The target was a glutaredoxin domain-containing protein from a yeast of the family Saccharomycetaceae.

Target sequence: MVSQETINHVKDLINEKDVFVASKSYCPYSKAALNTLFTELNVPTSKALVLQVNQLPEGSDIQDALLELTGQRTVPNIYIKGKHIGGNDDLQILKQSGKLEKLLEGILE

Starting design, an 82-residue helical minibinder: DEYYYYYYNYEMYLIILEGFQEWADENPDEAEAIIEENPGLSADELMLKLLLEFFKDVADDKEYEYAEEMAKEAVEVYKELQ

Backbone model:
Amino acid sequence: MVSQETINHVKDLINEKDVFVASKSYCPYSKAALNTLFTELNVPTSKALVLQVNQLPEGSDIQDALLELTGQRTVPNIYIKGKHIGGNDDLQILKQSGKLEKLLEGILE
Amino acid sequence: DEYYYYYYNYEMYLIILEGFQEWADENPDEAEAIIEENPGLSADELMLKLLLEFFKDVADDKEYEYAEEMAKEAVEVYKELQ
């Protein structure tokens, strides 16, 4: 059972930077999303918070908090400018339509 | 054209196989349980079951609809690499 303290902490993390991604290091879909954001589109690492939840003792609690906040427990779990984007398929749809680059205006170098 | 699609699909399956190995390394008890529960399976059938469990961990509901097809292809790619 996830605590309200954990939920509030995750809300703060989501809004700390322009981009938030909950990820697992071995997840192909997380890897694809991170490649799109940081390699293909060059989002500065200074403007993003990426949590590898499989490598954090509290990672499962973070996923539980994200489930409570969004209805999504799976990774990647992506927020941009405080808005829930969803997973890799949602991100790729935004990219293919050109909307992702628009959403990232002011963030890209 | 077919070469172009094969190359991209092939590289995706290499990423899947790398992640699968990392998952198995991080979750040895879960992998061992599946092996123990299925003593009559061939190596290919066992790998398929392990990959399906991996996909339960990493795929969302929509992605999981394709997990069996992707796992079968990953087994075939793995066999080609041997």
């Amino acid at each position: 059972m996830v605590s309200q303290e954990t939920i509030n902490h995750v809300k703060d993390l989501i809004n700390e930077k322009d981009v938030f991604v909950a990820s697992k290091s071995y997840c192909p879909y997380s890897k694809a999303a991170l490649n799109t954001l940081f390699t293909e589109l060059n989002v500065p690492t200074s403007k993003a918070l990426v949590l590898q939840v499989n490598q954090l003792p509290e990672g499962s609690d973070i996923q539980d908090a994200l489930l409570e906040l969004t209805g999504q427990r799976t990774v990647p779990n992506i927020y941009i400018k405080g808005k829930h984007i969803g997973g890799n398929d949602d991100l790729q749809i935004l990219k293919q339509s050109g909307k992702l680059e628009k959403l990232l205006e002011g963030i890209l170098e | 054209d077919e070469y172009y699609y094969y190359y991209y699909n092939y590289e995706m399956y290499l990423i899947i196989l790398e992640g699968f190995q990392e998952w198995a390394d991080e979750n040895p008890d879960e992998a061992e349980a599946i092996i123990e529960e299925n003593p009559g399976l061939s190596a290919d059938e066992l790998m398929l079951k392990l990959l399906l469990e991996f996909f339960k961990d990493v795929a969302d509901d929509k992605e999981y609809e394709y997990a069996e097809e992707m796992a079968k292809e990953a087994v075939e790619v793995y066999k080609e690499l041997q």

The binder's second and fourth helices lay against the target's Tyr26, Cys27 and Pro28, flanked by salt bridges to target Lys24 and Lys31. A loop and the fifth helix reached target Thr74 and Tyr29, near Asp89. All structures and outcomes here are computational predictions, not measurements. Swaps always name binder residues.

## Step 1: Glu18Arg/Glu26Ser

In the second helix, Glu18 formed a salt bridge with target Lys31, while Glu26 touched target Tyr26 and hydrogen-bonded to Asn54. The pair was strongly disfavored by the calculation, and no reliable binding arrangement emerged. Arginine may have repelled the lysine, and serine may have been too short.

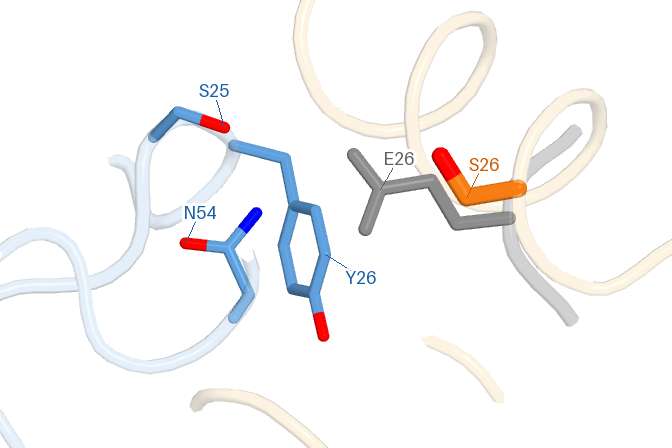
Glu26Ser near target Ser25, Tyr26 and Asn54, with the old side chain gray, the new one orange and target residues blue. Only one of the repeated predictions is pictured each time, with dashes for its possible hydrogen bonds; the description keeps to bonds found in a majority of the models.

## Step 2: Glu26Tyr/Glu63Asp

Glu26 was swapped again, along with Glu63 of the fifth helix, which met target Tyr29 near Asp89. Predicted binding was reduced. Both replacements kept their aromatic neighbors, but the hydrogen bond to target Asn54 disappeared, a possible cause.

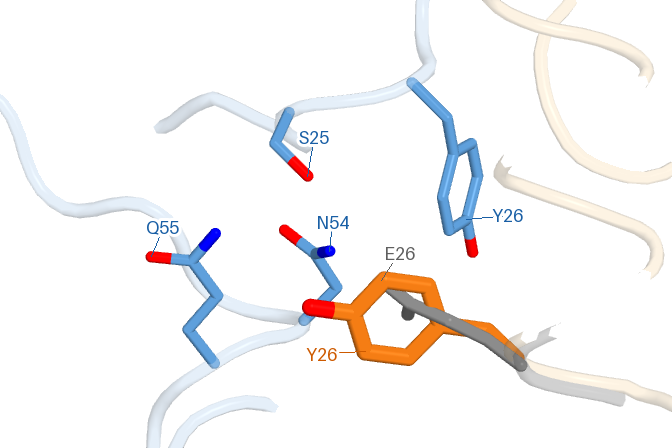
Glu26Tyr beside target Tyr26 and Asn54.

## Step 3: Asp57Ser

Asp57, in the fourth helix, made a salt bridge to target Lys24 and both rested against and hydrogen-bonded to target Tyr26. The swap was predicted to destabilize the complex. Serine only grazed the lysine, suggesting that a small hydroxyl could not replace a carboxylate serving both neighbors.

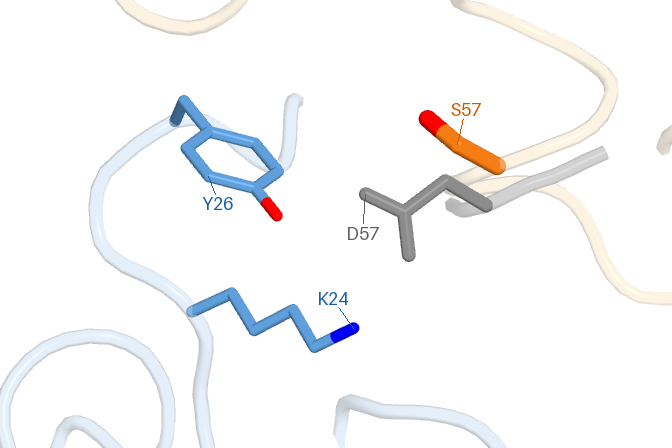
Asp57Ser with target Lys24 and Tyr26.

## Step 4: Tyr6Phe

Tyr6, in the first helix, had no consistent target contact. Predicted binding was essentially unchanged. Phenylalanine reached target Ala32 without evident benefit, and the swap was not kept.

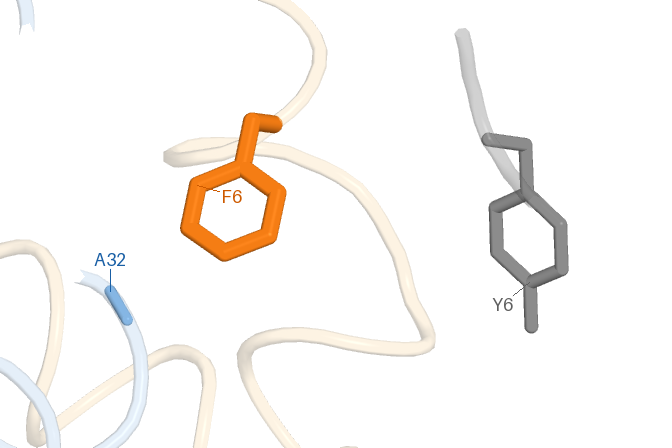
Tyr6Phe near target Ala32, with the old binder laid onto the new pose.

## Step 5: Val58Trp

Val58, in the fourth helix, sat against target Tyr26, Cys27 and Pro28. The modelled interface deteriorated. Tryptophan also reached target Tyr29, but binder Phe54 shifted from target Pro28 to Tyr26, and binder Asp60 left target Thr74. The large ring probably displaced its neighbors.

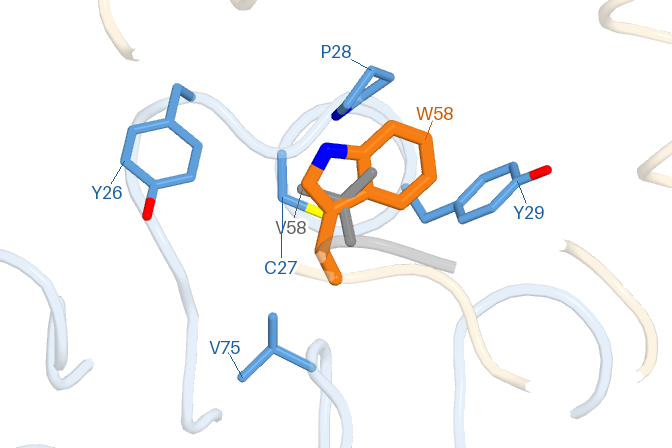
Val58Trp among target Tyr26, Cys27, Pro28 and Tyr29.

## Step 6: Asp57Val/Glu63Ala

Asp57 engaged target Lys24 and Tyr26, and Glu63 leaned on target Tyr29. This variant was predicted to bind more weakly. The replacements only brushed the tyrosines, and binder Asp60 lost target Thr74. As in step 3, losing the salt bridge probably contributed.

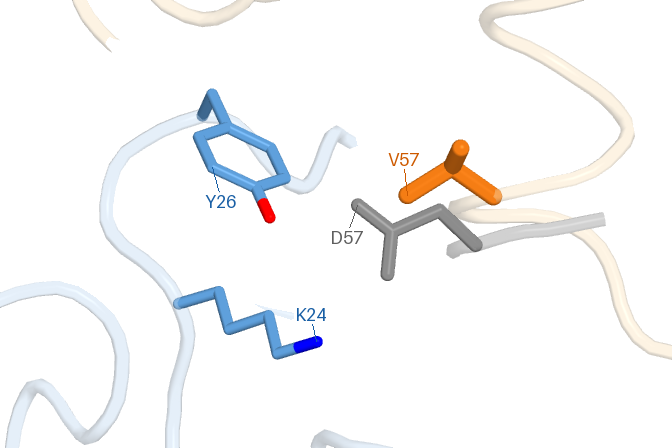
Asp57Val with target Lys24 and Tyr26.

## Step 7: Glu37Lys/Asp60Thr/Glu63Gln

Glu37, in the third helix, had no regular target partner. Loop residue Asp60 touched target Thr74 and Glu63 touched target Tyr29, both close to the negatively charged target Asp89. Predicted binding was greatly improved, and this became the best design so far.

Thr60 and Gln63 preserved those contacts without the charge, while Lys37 stayed off the interface. Binder Tyr3 gained target Asp89, and binder Met12 gained target Tyr29. Relief of repulsion was the likely reason, though no swap was tested alone.

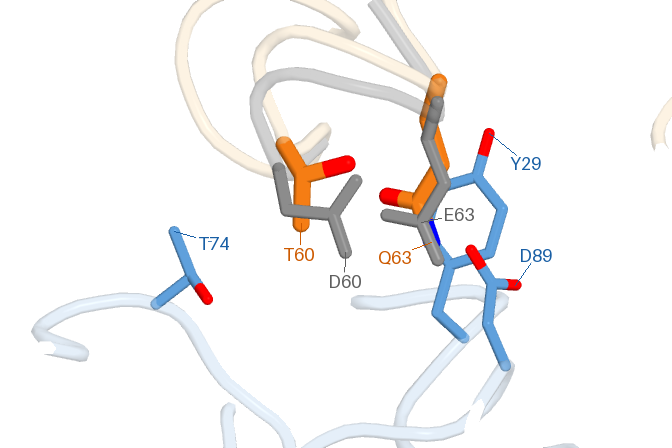
Glu63Gln and Asp60Thr with target Tyr29, Thr74 and Asp89.

## Step 8: Trp23Leu/Met70Leu

Trp23, in the second helix, lay against target Tyr26, and Met70, in the fifth, skimmed target Tyr29. The swaps were predicted to destabilize the complex severely. Neither leucine held a target contact, and the binder sat differently. The tryptophan's broad ring may have helped to fix its orientation.

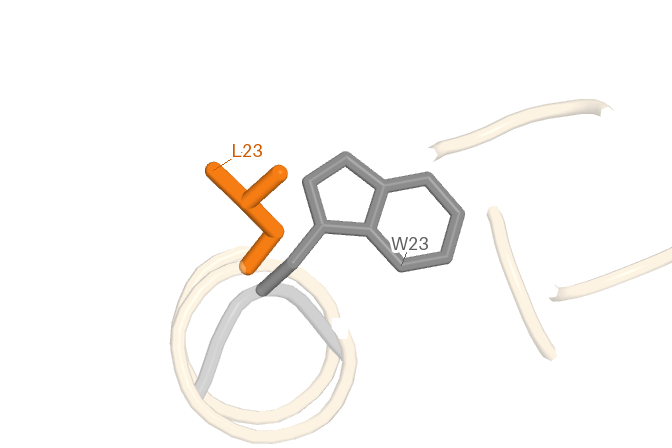
Trp23Leu, with the old binder laid onto the new pose and no target residue close enough to draw.

## Step 9: Gln63Leu

Gln63 rested on target Tyr29. The calculation strongly disfavored this swap. Leucine still touched the tyrosine, so lost contact did not explain the result. A polar amide may simply suit the neighborhood of target Asp89 better than a hydrocarbon.

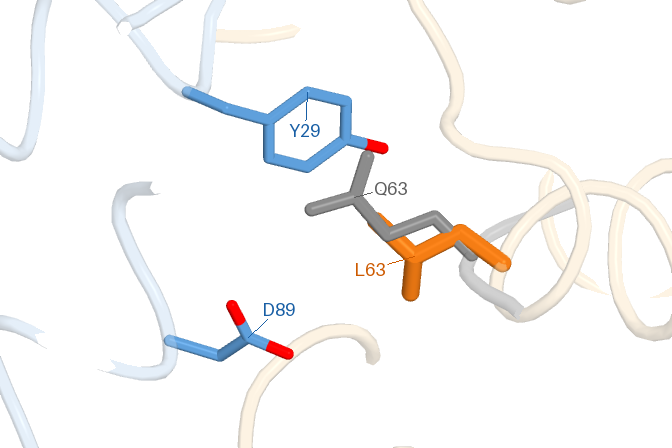
Gln63Leu beside target Tyr29 and Asp89.

## Step 10: Tyr7Phe

Tyr7, in the first helix, hydrogen-bonded to target Asn88. The swap left predicted binding about the same and was not carried forward. Phenylalanine settled against target Tyr29, perhaps offsetting the lost bond.

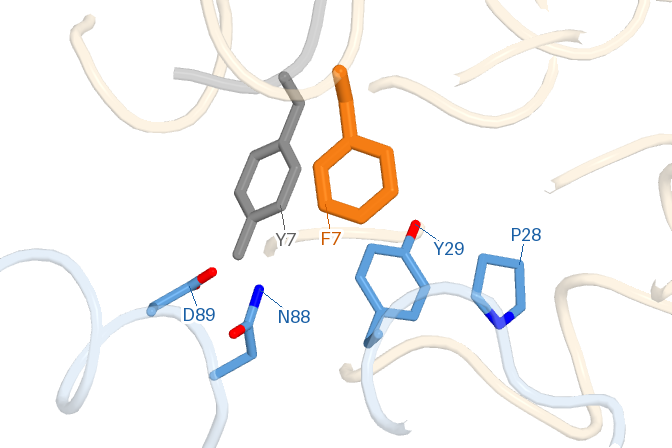
Tyr7Phe near target Tyr29, Asn88 and Asp89.

## Step 11: Phe54Leu/Thr60Trp

Phe54, in the fourth helix, covered target Pro28, and Thr60 met target Thr74. The modelled interface deteriorated sharply. Tryptophan kept the threonine contact, but Leu54 moved to target Tyr26 and binder Val58 also left the proline. Binder Glu18 and Glu26 gained contacts with target Lys31 and Ser25, respectively, which apparently could not compensate for the poorer cover of Pro28.

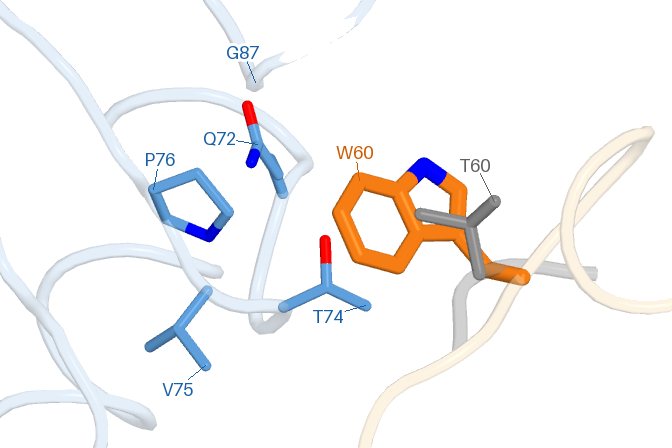
Thr60Trp near target Gln72, Thr74 and Val75.

## Step 12: Met12Phe

Met12, in the second helix, touched target Pro28 and Tyr29. The variant was predicted to bind more tightly and became the best design so far. Phenylalanine retained both partners, and binder Phe55 now reached target Tyr29. A rigid, flat ring probably fitted the proline and tyrosine better than flexible methionine.

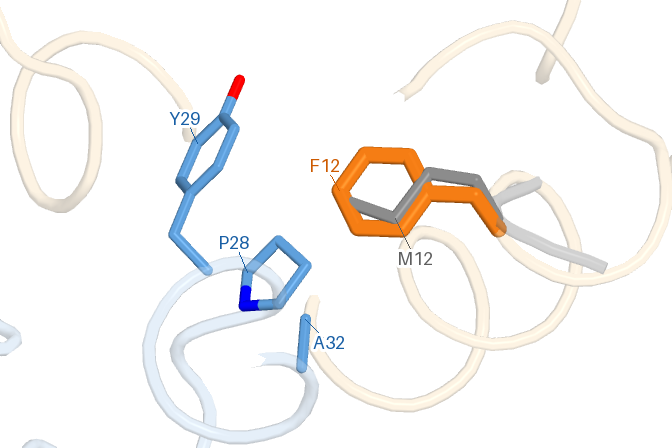
Met12Phe with target Pro28, Tyr29 and Ala32.

## Step 13: Glu2Phe/Ile15Phe

Glu2, in the first helix, only skirted target Gln96, while Ile15, in the second, contacted target Pro28 and Lys31. The pair was predicted to stabilize the complex and was carried forward.

Phe2 lay across target Asp89, Gln92 and Ile93, and Phe15 extended its reach to target Ala32 and Asn35. Binder Tyr5 gained a hydrogen bond to target Gln92, and binder Tyr6 met target Tyr29. The rings probably buried more surface, though their separate contributions remained unknown.

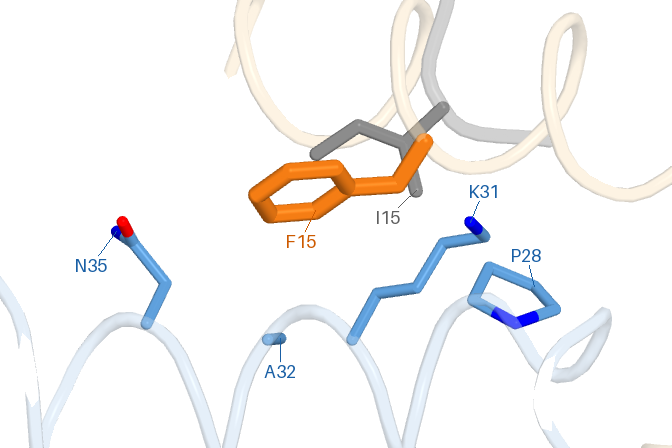
Ile15Phe with target Pro28, Lys31, Ala32 and Asn35.

## Step 14: Glu18Gln/Gln63Asp

Glu18 held its salt bridge to target Lys31. Gln63 touched target Tyr29 and by now hydrogen-bonded to Asp89. Predicted binding was greatly reduced. Gln18 scarcely reached the lysine, Asp63 kept only the tyrosine, and the first helix loosened from target Gln92 and Ile93. Removing a helpful charge and restoring one near target Asp89 could both have hurt.

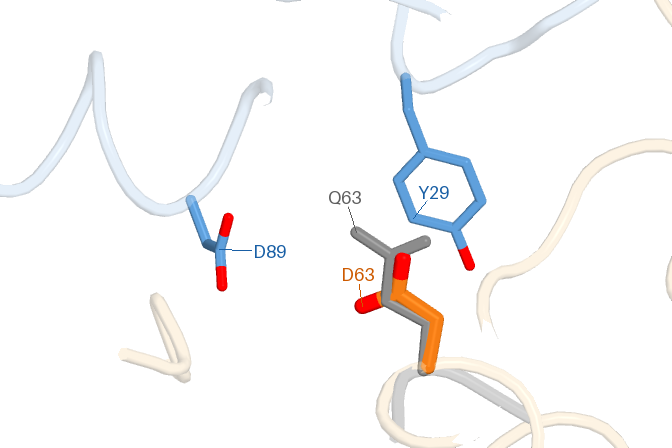
Gln63Asp beside target Tyr29 and Asp89.

## Step 15: Ile16Ala

Ile16, in the second helix, pressed against target Pro28. The variant was predicted to bind much more weakly. Alanine still touched the proline and binder Val58 gained target Tyr29, but binder Phe2 lost target Asp89, Gln92 and Ile93. Isoleucine's bulk may have set the seating of the whole binder.

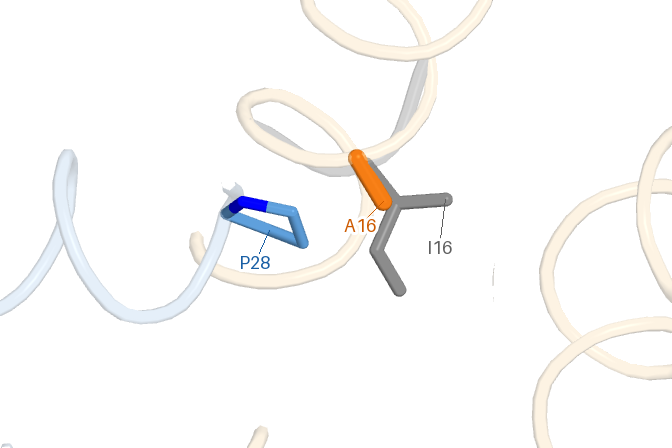
Ile16Ala against target Pro28.

## Step 16: Phe12Tyr/Glu18Pro/Glu22Gly

Phe12 contacted target Pro28, Tyr29 and Ala32. Glu18 and Glu22 both formed salt bridges with target Lys31, and Glu22 also touched target Tyr26. The calculation strongly disfavored the combination and could not place the binder with confidence. Besides removing the charges, proline and glycine may have disrupted the second helix.

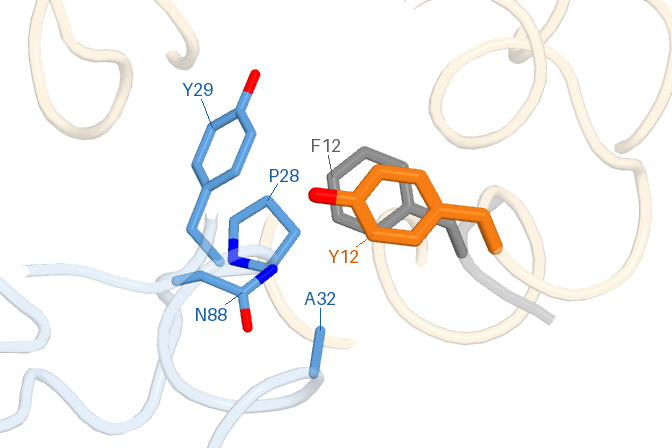
Phe12Tyr near target Pro28, Tyr29 and Ala32, with the variant laid onto the earlier design's pose.

## Step 17: Phe12Tyr/Asp57Ala/Ala59Ile

Phe12 sat on the patch around target Pro28, Asp57 engaged target Lys24 and Tyr26, and loop residue Ala59 lightly touched target Tyr29. The swaps were predicted to destabilize the complex greatly, leaving no trustworthy pose. Losing Asp57 probably mattered, as before. The added hydroxyl at position 12 was also suspect, but was never tested alone.

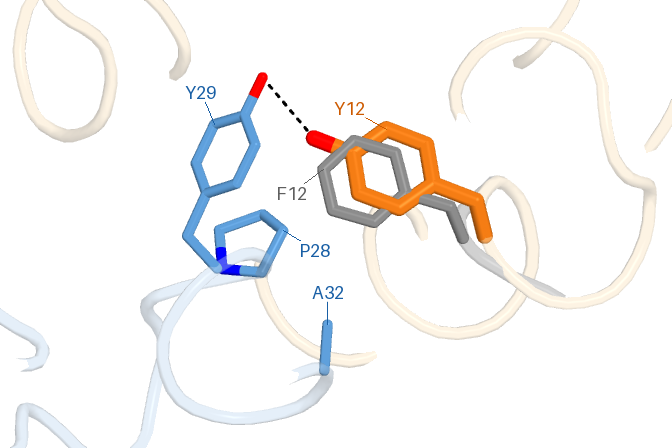
Phe12Tyr with target Pro28, Tyr29 and Ala32.

## Step 18: Tyr6Phe

Unlike in step 4, Tyr6 now touched target Tyr29 and Asp89 and hydrogen-bonded to Asn88 and Asp89. Predicted binding was about unchanged, and the swap was not kept. Phenylalanine moved to target Gln92 and Gln96, and binder Tyr5 lost Gln92. Binder Tyr7 took over the hydrogen bonds, which probably cushioned the change.

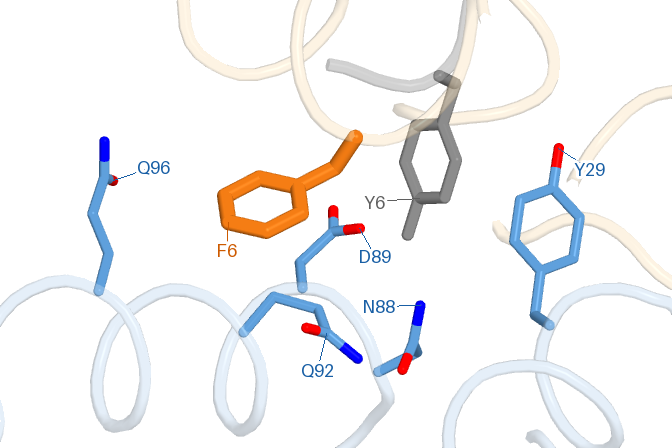
Tyr6Phe near target Asn88, Asp89, Gln92 and Gln96.

## The resulting design

The best design overall came from step 13 and carried Glu2Phe/Met12Phe/Ile15Phe/Glu37Lys/Asp60Thr/Glu63Gln. It was predicted to bind much more tightly than the start, with a confidently modelled interface.

Final sequence: DFYYYYYYNYEFYLFILEGFQEWADENPDEAEAIIEKNPGLSADELMLKLLLEFFKDVATDKQYEYAEEMAKEAVEVYKELQ

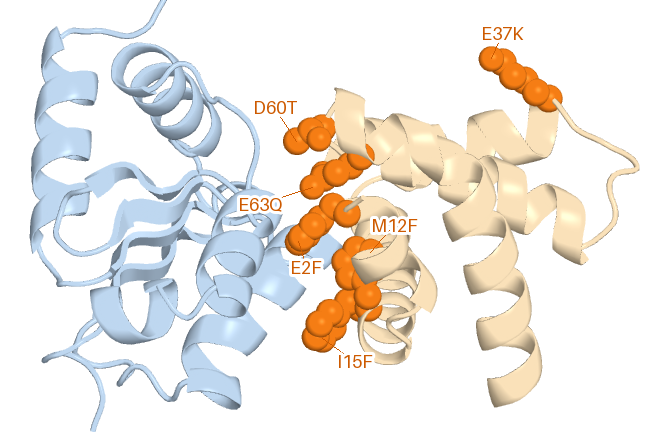
The whole final complex, with the target pale blue, the binder pale orange and side chains that differ from the start as orange spheres.

## What this target wants

The predictions favored a close hydrophobic fit around target Pro28 and Tyr29, supplied by binder Phe12, Phe15, Ile16, Phe54 and a compact Val58, with Trp23 against target Tyr26. Single swaps supported an aromatic ring at 12, more bulk than alanine at 16 and less than tryptophan at 58. Phe2 extended the interface toward target Ile93, while binder positions 6 and 7 tolerated either tyrosine or phenylalanine.

Favored charges depended on location. Binder Asp57 suited target Lys24, Glu18 and Glu22 suited target Lys31, and Glu26 offered a hydrogen bond to target Asn54. Near target Asp89, the calculations preferred neutral polar residues, Thr60 and Gln63. They argued against acids there, leucine at 63, loss of the salt bridges, and probably proline or glycine within the second helix.